# Redesigning a nanobody against RecT

The target was recombinase RecT from Spiroplasma citri, possibly a single domain of the full protein. The site was a surface of helices and loops, where lysines and asparagines lay beside hydrophobic side chains.

Target sequence: MNNKIELILNNSKVNNWINEKLTNQKEINLFRKNILTIYNNNPSLFDKEKINLMSVLSACVKAMLLDLPLDPNLGYAYIVPYNWKGQLQIGYKGYIL

Starting nanobody: DVQLVESGGGSVQAGGSLRLSCAASGKTSNILFMGWFRQAPGKEREGVAAGYLVDGTTYYADSVKGRFTVSLDNAENTVYLQMNSLKPEDTALYYCAAGLDYADDLLDPDSYDYWGQGTQVTVSS

A model of the two together, with the target as the first chain:
């Protein structure tokens, strides 16, 4: 679990891609925290035999660029499995922002 | 910028095998996925096989599944295409391509940012 997420987060292609999307170290740290949150909420999103990994990472960045917290207890946004992808879903609080 | 150089093309008889390679050079740190496309005379360019460098996840056109294998060398930013059980309809100019950002369909040429010049594969009866 932690080893798998660490391998993903330390992969050079992932880091290069995220550094083009997020330039601020606080945002990069939040990205890493958000990936752990997504994993803890639904570990199956990181099963590459079932879900395209980059779709999950891309959905995470999308939520961050929209300023939508991904903590499931806050009710703003979630990443759910759909059609072999991680899909960003907007919670009711995300709609009233 | 990224430059892509294909090699390994040639002529073989039906049932034979070929191995294509494509090396990326230049600003390769941002390459997220690489793939192979082919174009026969008078036809549209079509996706053959592709994969993400981050985890090696691969995708294949139905027409080549079980016969072709794409493999990726993340450290060398190189993609290979092992083509087995070749048929005359596999005759085409084969292109390597590289993409920089997430895409839903790696077999769609519009997903790609850089293209090689192509290497000819000819399969005779």

Residues are numbered sequentially along each chain, without an antibody numbering scheme. All structures and binding effects described here were computed, and none was measured. Each round mutated the working design, meaning the best binder so far, and was compared with it.

## Round 1: L32F

With L32F, the binder was predicted to bind far less avidly. Its Leu32, in CDR1, had rested against the target's Trp17 and Met54, but the variant could not be placed reliably. Phenylalanine is also hydrophobic, so its larger, rigid ring may simply have fitted poorly. Leucine stayed.

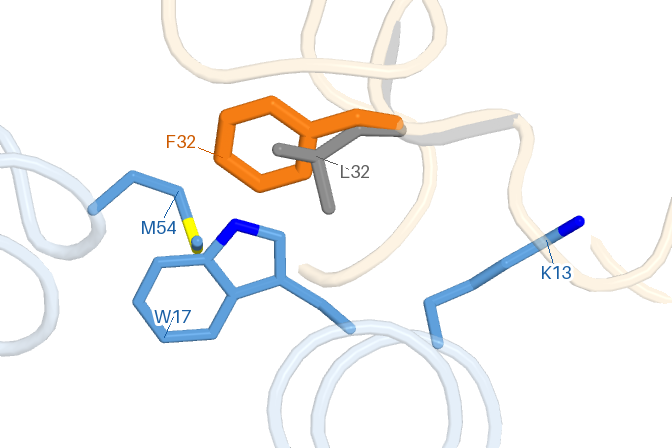
L32F laid onto the earlier design's pose near target Lys13, Trp17 and Met54, with the old side chain gray, the new one orange and target residues blue. Dashes in these pictures mark polar contacts in a single prediction; the text goes by what most predictions agree on, which may be fewer bonds.

## Round 2: Y52D/D101L

The Y52D/D101L variant was a much weaker predicted binder and was dropped. The binder's Tyr52, in CDR2, had packed against target Met54. Its Asp101, in CDR3, had hydrogen-bonded to target Trp17 and formed a salt bridge with Lys21.

No dependable pose emerged. One mutation put a charge beside a hydrophobic partner and the other removed a charge from a salt bridge, so either could have been responsible.

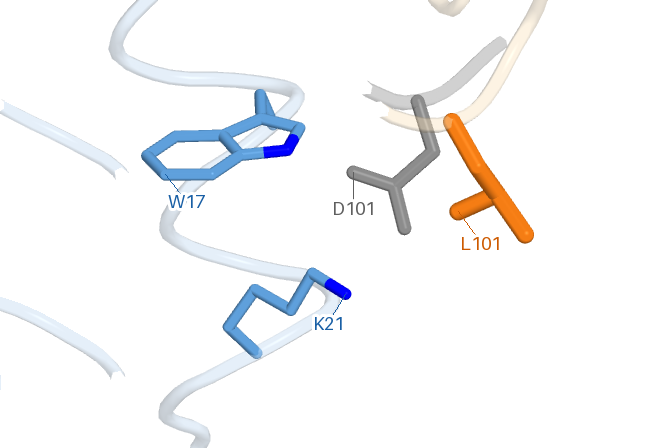
D101L laid onto the earlier design's pose, with target Trp17 and Lys21.

## Round 3: I31L/D110E

The binder was altered by I31L/D110E, and its modelled grip loosened. Ile31, in CDR1, had hydrogen-bonded through its backbone to target Lys13, while Asp110, in CDR3, had no lasting contact. The variant's placement was uncertain, and the old contacts did not explain why such conservative changes hurt. Neither was kept.

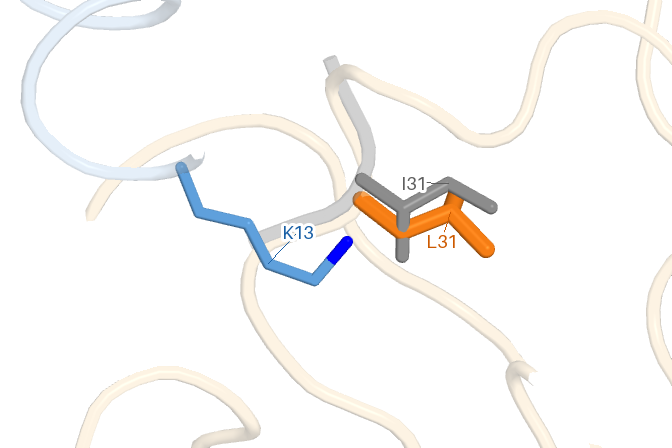
I31L beside target Lys13.

## Round 4: D101S/Y102P

The D101S/Y102P variant was expected to bind far less tightly than the working design and was set aside. Besides Asp101 and its bonds to target Trp17 and Lys21, it replaced the binder's Tyr102, which had lain across target Met54, Ser55 and Ser58.

The new contacts could not be established. Serine cannot form a salt bridge, and proline both lacks an aromatic ring and restricts the backbone, but their effects could not be separated.

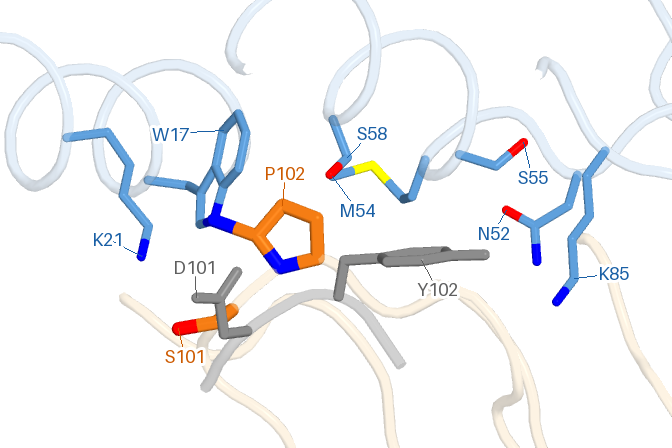
D101S/Y102P with target Trp17, Lys21, Met54, Ser55 and Ser58.

## Round 5: L32R

With L32R, predicted avidity fell sharply, and the mutation was discarded. No trustworthy pose showed what became of the binder's contacts with target Trp17 and Met54. Arginine is long and costly to bury. Together with L32F, this suggested a space suited to a hydrophobic side chain of modest size.

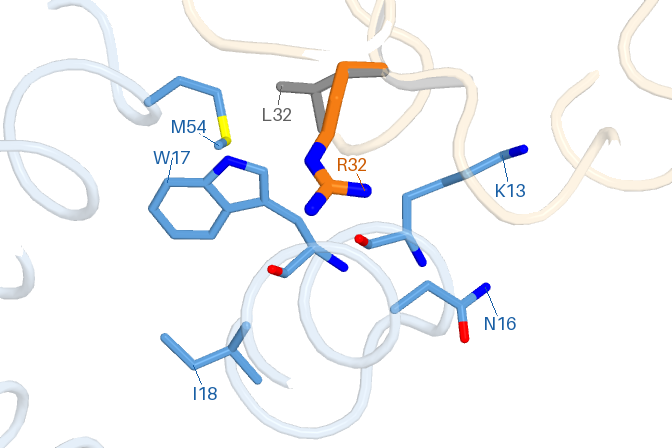
L32R laid onto the earlier design's pose, near target Lys13, Trp17 and Met54.

## Round 6: T57F

The T57F variant was a stronger predicted binder and became the working design. Thr57, in CDR2, had only grazed target Lys48, whereas Phe57 packed against target Ile51, Asn52 and Trp84. The binder's Tyr52 also gained contact with target Asn52, although its Asp55 lost a backbone hydrogen bond to Lys48.

The ring apparently covered surface that threonine could not reach, and this seems to have outweighed the lost bond.

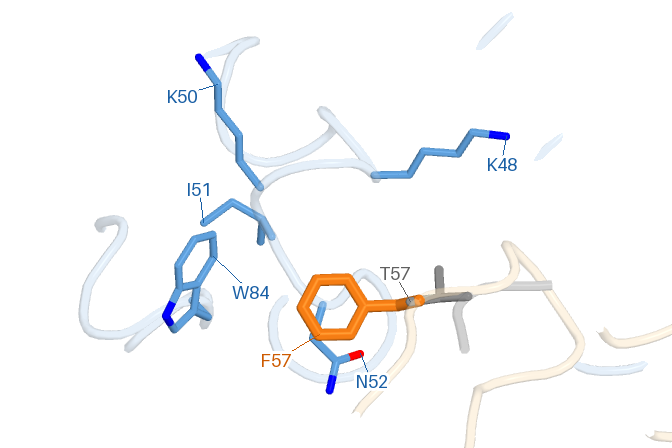
T57F among target Lys48, Lys50, Ile51, Asn52 and Trp84.

## Round 7: D55S/Y59K

Introducing D55S/Y59K loosened the computed grip, so the pair was not retained. In the binder's CDR2, Asp55 had packed against target Lys48 and Leu53, and Tyr59 had hydrogen-bonded to target Asn52.

The variant had no well-defined pose. Losing the tyrosine's bond and adding positive charge near a lysine-rich surface could have hurt, but neither mutation was tested alone.

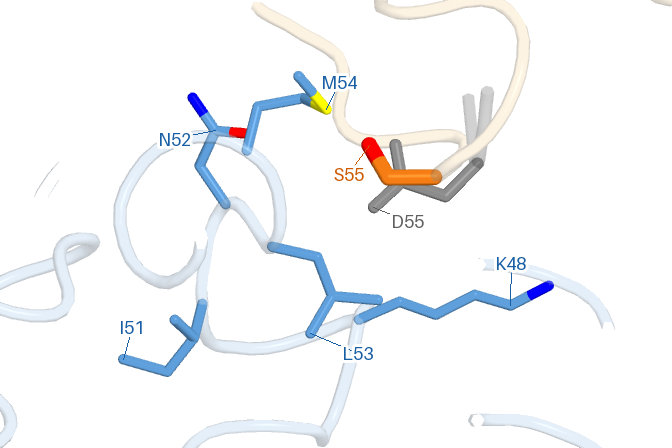
D55S near target Lys48, Asn52 and Leu53.

## Round 8: F57L

The F57L variant was modelled as binding far less tightly than the working design. The binder's ring had met target Ile51, Asn52 and Trp84, and with leucine there the complex could not be modelled with confidence. Hydrophobicity alone seemed insufficient, perhaps because this patch suited a broad, flat side chain. Phe57 remained.

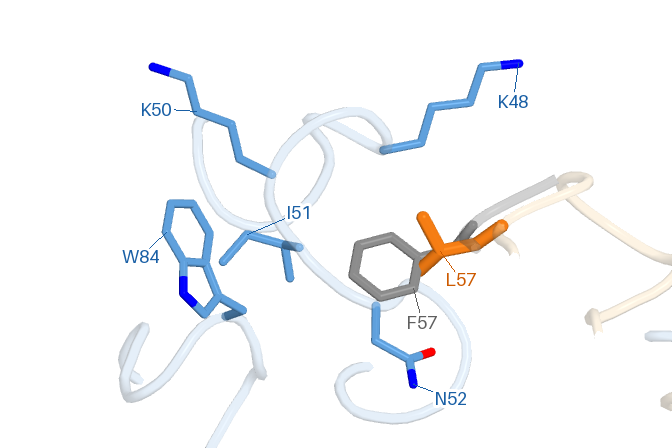
F57L with target Ile51, Asn52 and Trp84.

## Round 9: F57S

With F57S, the binder was predicted to bind less avidly, and phenylalanine was again retained. Ser57 made no persistent contact in place of the packing on target Ile51, Asn52 and Trp84. Elsewhere, the binder's Val54 gained a backbone hydrogen bond to target Asn11, but its Asp55 lost contact with target Lys48, as did framework Asn74 with target Lys13.

Serine was probably too short to reach the patch. The contacts did not reveal why it cost less than leucine.

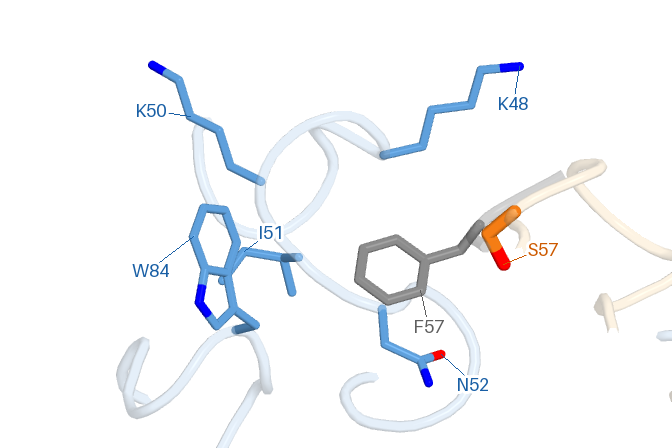
F57S with target Ile51, Asn52 and Trp84.

## Round 10: L32I/Y52T

The L32I/Y52T variant was a weaker predicted binder and was not carried forward. The binder's Leu32 had touched target Trp17 and Met54, and its Tyr52 had touched Asn52 and Met54. The new arrangement was unresolved. Both replacements branch close to the backbone and threonine is much shorter than tyrosine, so either might have disturbed the packing around the methionine.

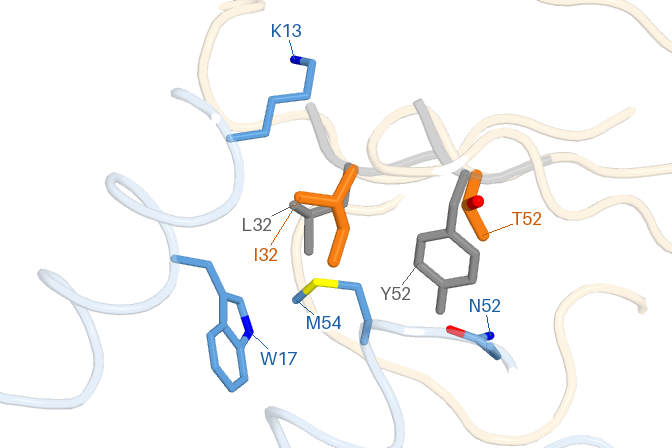
L32I/Y52T near target Lys13, Trp17, Asn52 and Met54.

## Round 11: I31W/D104A

The binder was altered by I31W/D104A, which greatly loosened its predicted grip. Ile31 had made a backbone hydrogen bond to target Lys13, and Asp104, in CDR3, a salt bridge with target Lys85.

No reliable pose was found. Alanine could not keep the salt bridge, and bulky tryptophan may have reshaped CDR1, but the cause remained open. Both were dropped.

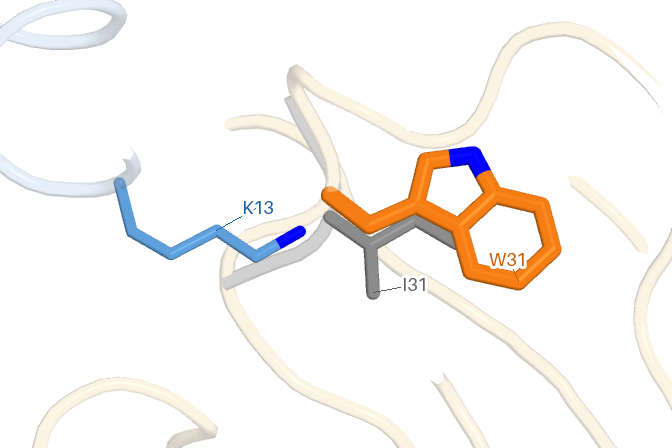
I31W beside target Lys13.

## Round 12: Y52R

The Y52R variant was expected to bind much less tightly and was rejected. The binder's Tyr52 had packed against target Asn52 and Met54, while arginine's position could not be determined. Every variant that replaced this tyrosine had fared worse, consistent with a need for its uncharged ring, though only this round changed it alone.

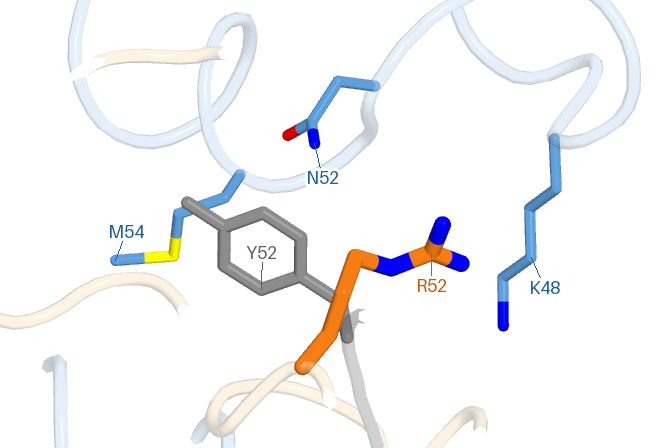
Y52R near target Lys48, Asn52 and Met54.

## Round 13: D55G

With D55G, the binder was predicted to bind more avidly, and the mutation joined T57F in the working design. The binder's Asp55 had packed against target Lys48 and Leu53, which Gly55 only brushed. Its Val54 also lost packing on target Asn11 and Leu53.

Added contact therefore did not explain the gain. Glycine may have relieved crowding or allowed CDR2 a more comfortable backbone shape.

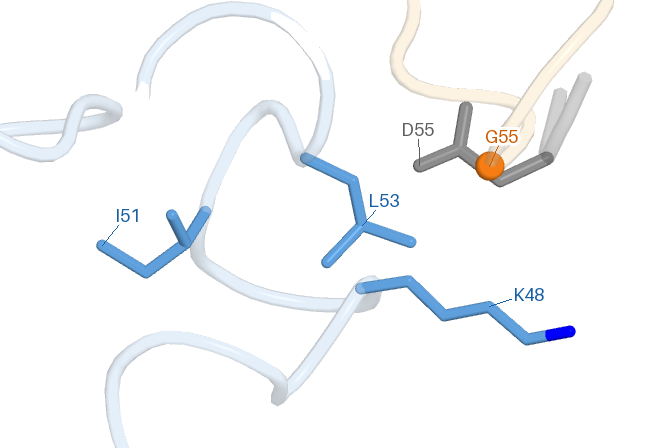
D55G with target Lys48, Ile51 and Leu53.

## Round 14: S29D/L53Y

The S29D/L53Y variant was a stronger predicted binder, and both mutations were kept. In CDR1, Asp29 preserved serine's backbone hydrogen bond to target Asn16. In CDR2, Tyr53 packed against target Lys13, as the binder's leucine had.

The partners were unchanged. A negative charge might have suited the lysine-rich site, or the ring might have covered the lysine better, but neither mutation could be credited alone.

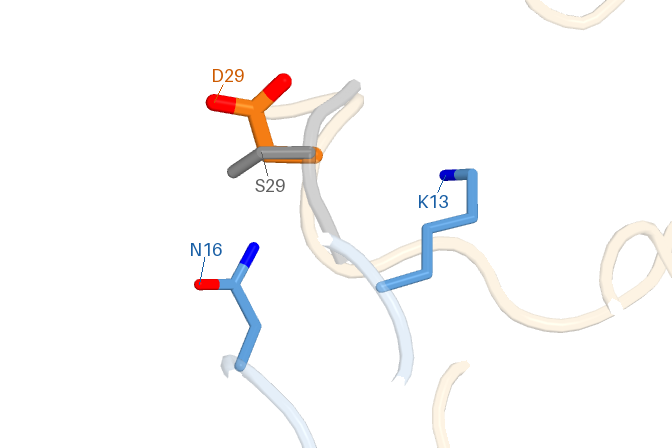
S29D near target Lys13 and Asn16.

## Round 15: L100G/L106P

Introducing L100G/L106P tightened the modelled grip, and the pair entered the working design. Neither CDR3 leucine had held a steady contact with the target. Gly100 just grazed target Trp17, and Pro106 still had no lasting partner. However, the binder's Leu32 gained packing on target Lys13, and its Phe57 on target Lys50.

The effect was probably indirect. Glycine frees a backbone and proline restrains it, so one or both may have changed how the binder settled.

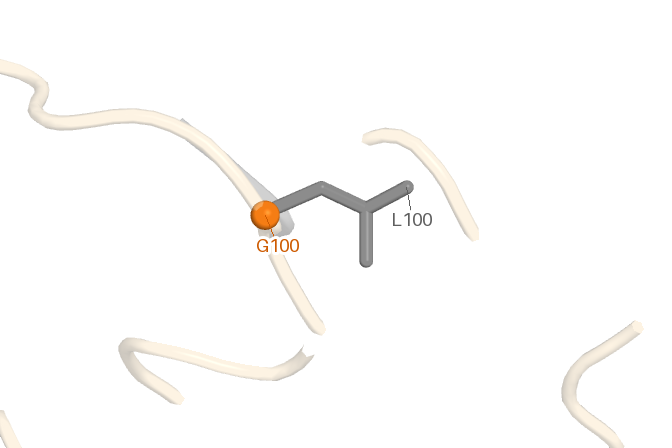
L100G, with no target residue close enough to be drawn.

## Round 16: G55L

The G55L variant was computed to bind far less tightly, so glycine stayed. Where the binder's Gly55 had lightly touched target Lys48 and Leu53, Leu55 packed against both and reached target Ile8.

More contact did not mean a better design. As with D55G, the result suggested that this position had little room for a side chain or needed glycine's backbone freedom.

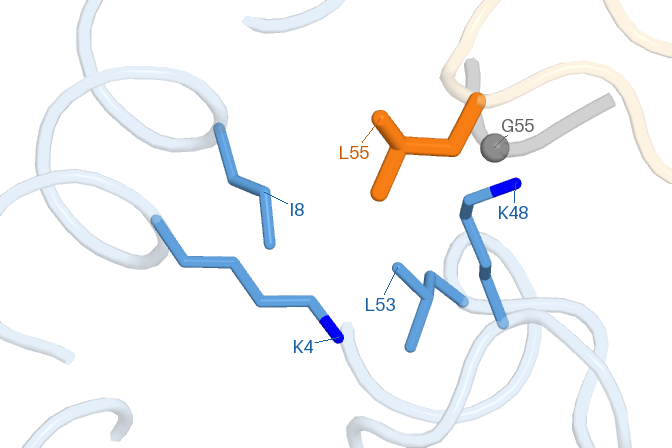
G55L among target Lys4, Ile8, Lys48 and Leu53.

## Round 17: A103S

With A103S, the binder was predicted to bind about as before, and the working design was left unchanged. Neither alanine nor serine at this CDR3 position held a steady target contact, which may explain the tolerance. The binder's Asn30 gained a hydrogen bond to target Asn16 without any clear benefit.

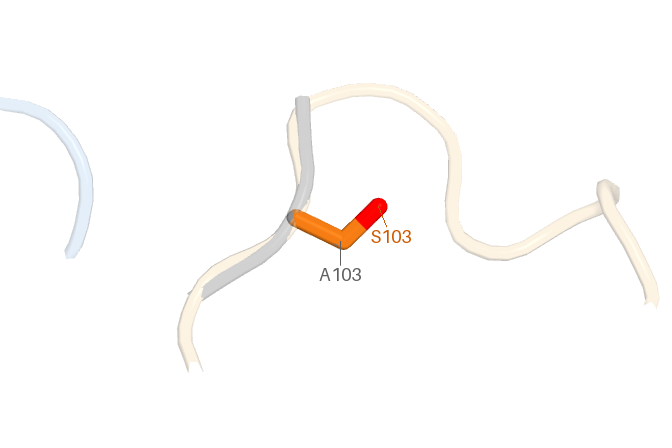
A103S, with no target residue near enough to be shown.

## The final design

The best design carried S29D/L53Y/D55G/T57F/L100G/L106P. It was predicted to bind far better than the starting nanobody, and its interface was modelled with confidence.

Final sequence: DVQLVESGGGSVQAGGSLRLSCAASGKTDNILFMGWFRQAPGKEREGVAAGYYVGGFTYYADSVKGRFTVSLDNAENTVYLQMNSLKPEDTALYYCAAGGDYADDPLDPDSYDYWGQGTQVTVSS

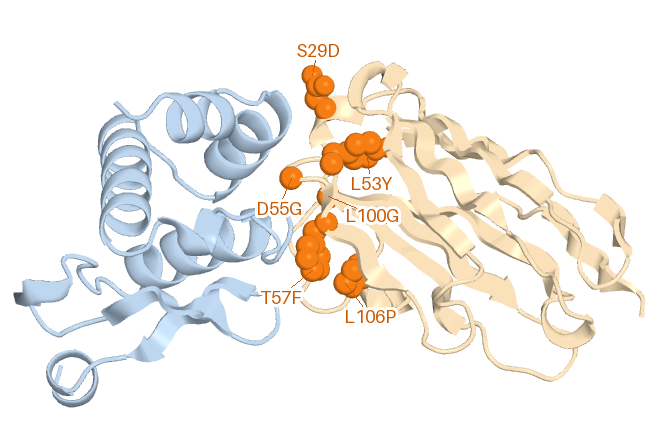
The whole final complex, with the target pale blue, the binder pale orange and side chains that differ from the start as orange spheres.

## What this target wants from a binder

The predictions favored close packing around target Met54, supplied by the binder's Leu32, Tyr52, Val54 and Tyr102. Leucine suited position 32 and tyrosine position 52. They also favored an aromatic ring at binder position 57, where phenylalanine covered target Lys50, Ile51, Asn52 and Trp84. Nearby, the binder's Tyr59 hydrogen-bonded to Asn52 and packed against Trp84.

Polar contacts surrounded this packing. The binder's Asp101 engaged target Trp17 and Lys21, and its Asp104 paired with Lys85. Keeping both acids looked prudent, although each was replaced only alongside another mutation. The CDR1 backbone bonded to target Lys13 through Thr28 and Ile31, and to Asn16 through Asp29, while the binder's Tyr53 lay against Lys13.

Loop shape also appeared to matter. Glycine was favored at binder position 55, while Gly100 with Pro106, like Asp29 with Tyr53, was supported only as a pair. The predictions argued against phenylalanine or arginine at 32, arginine at 52, a bulky side chain at 55, and trading the ring at 57 for leucine or serine.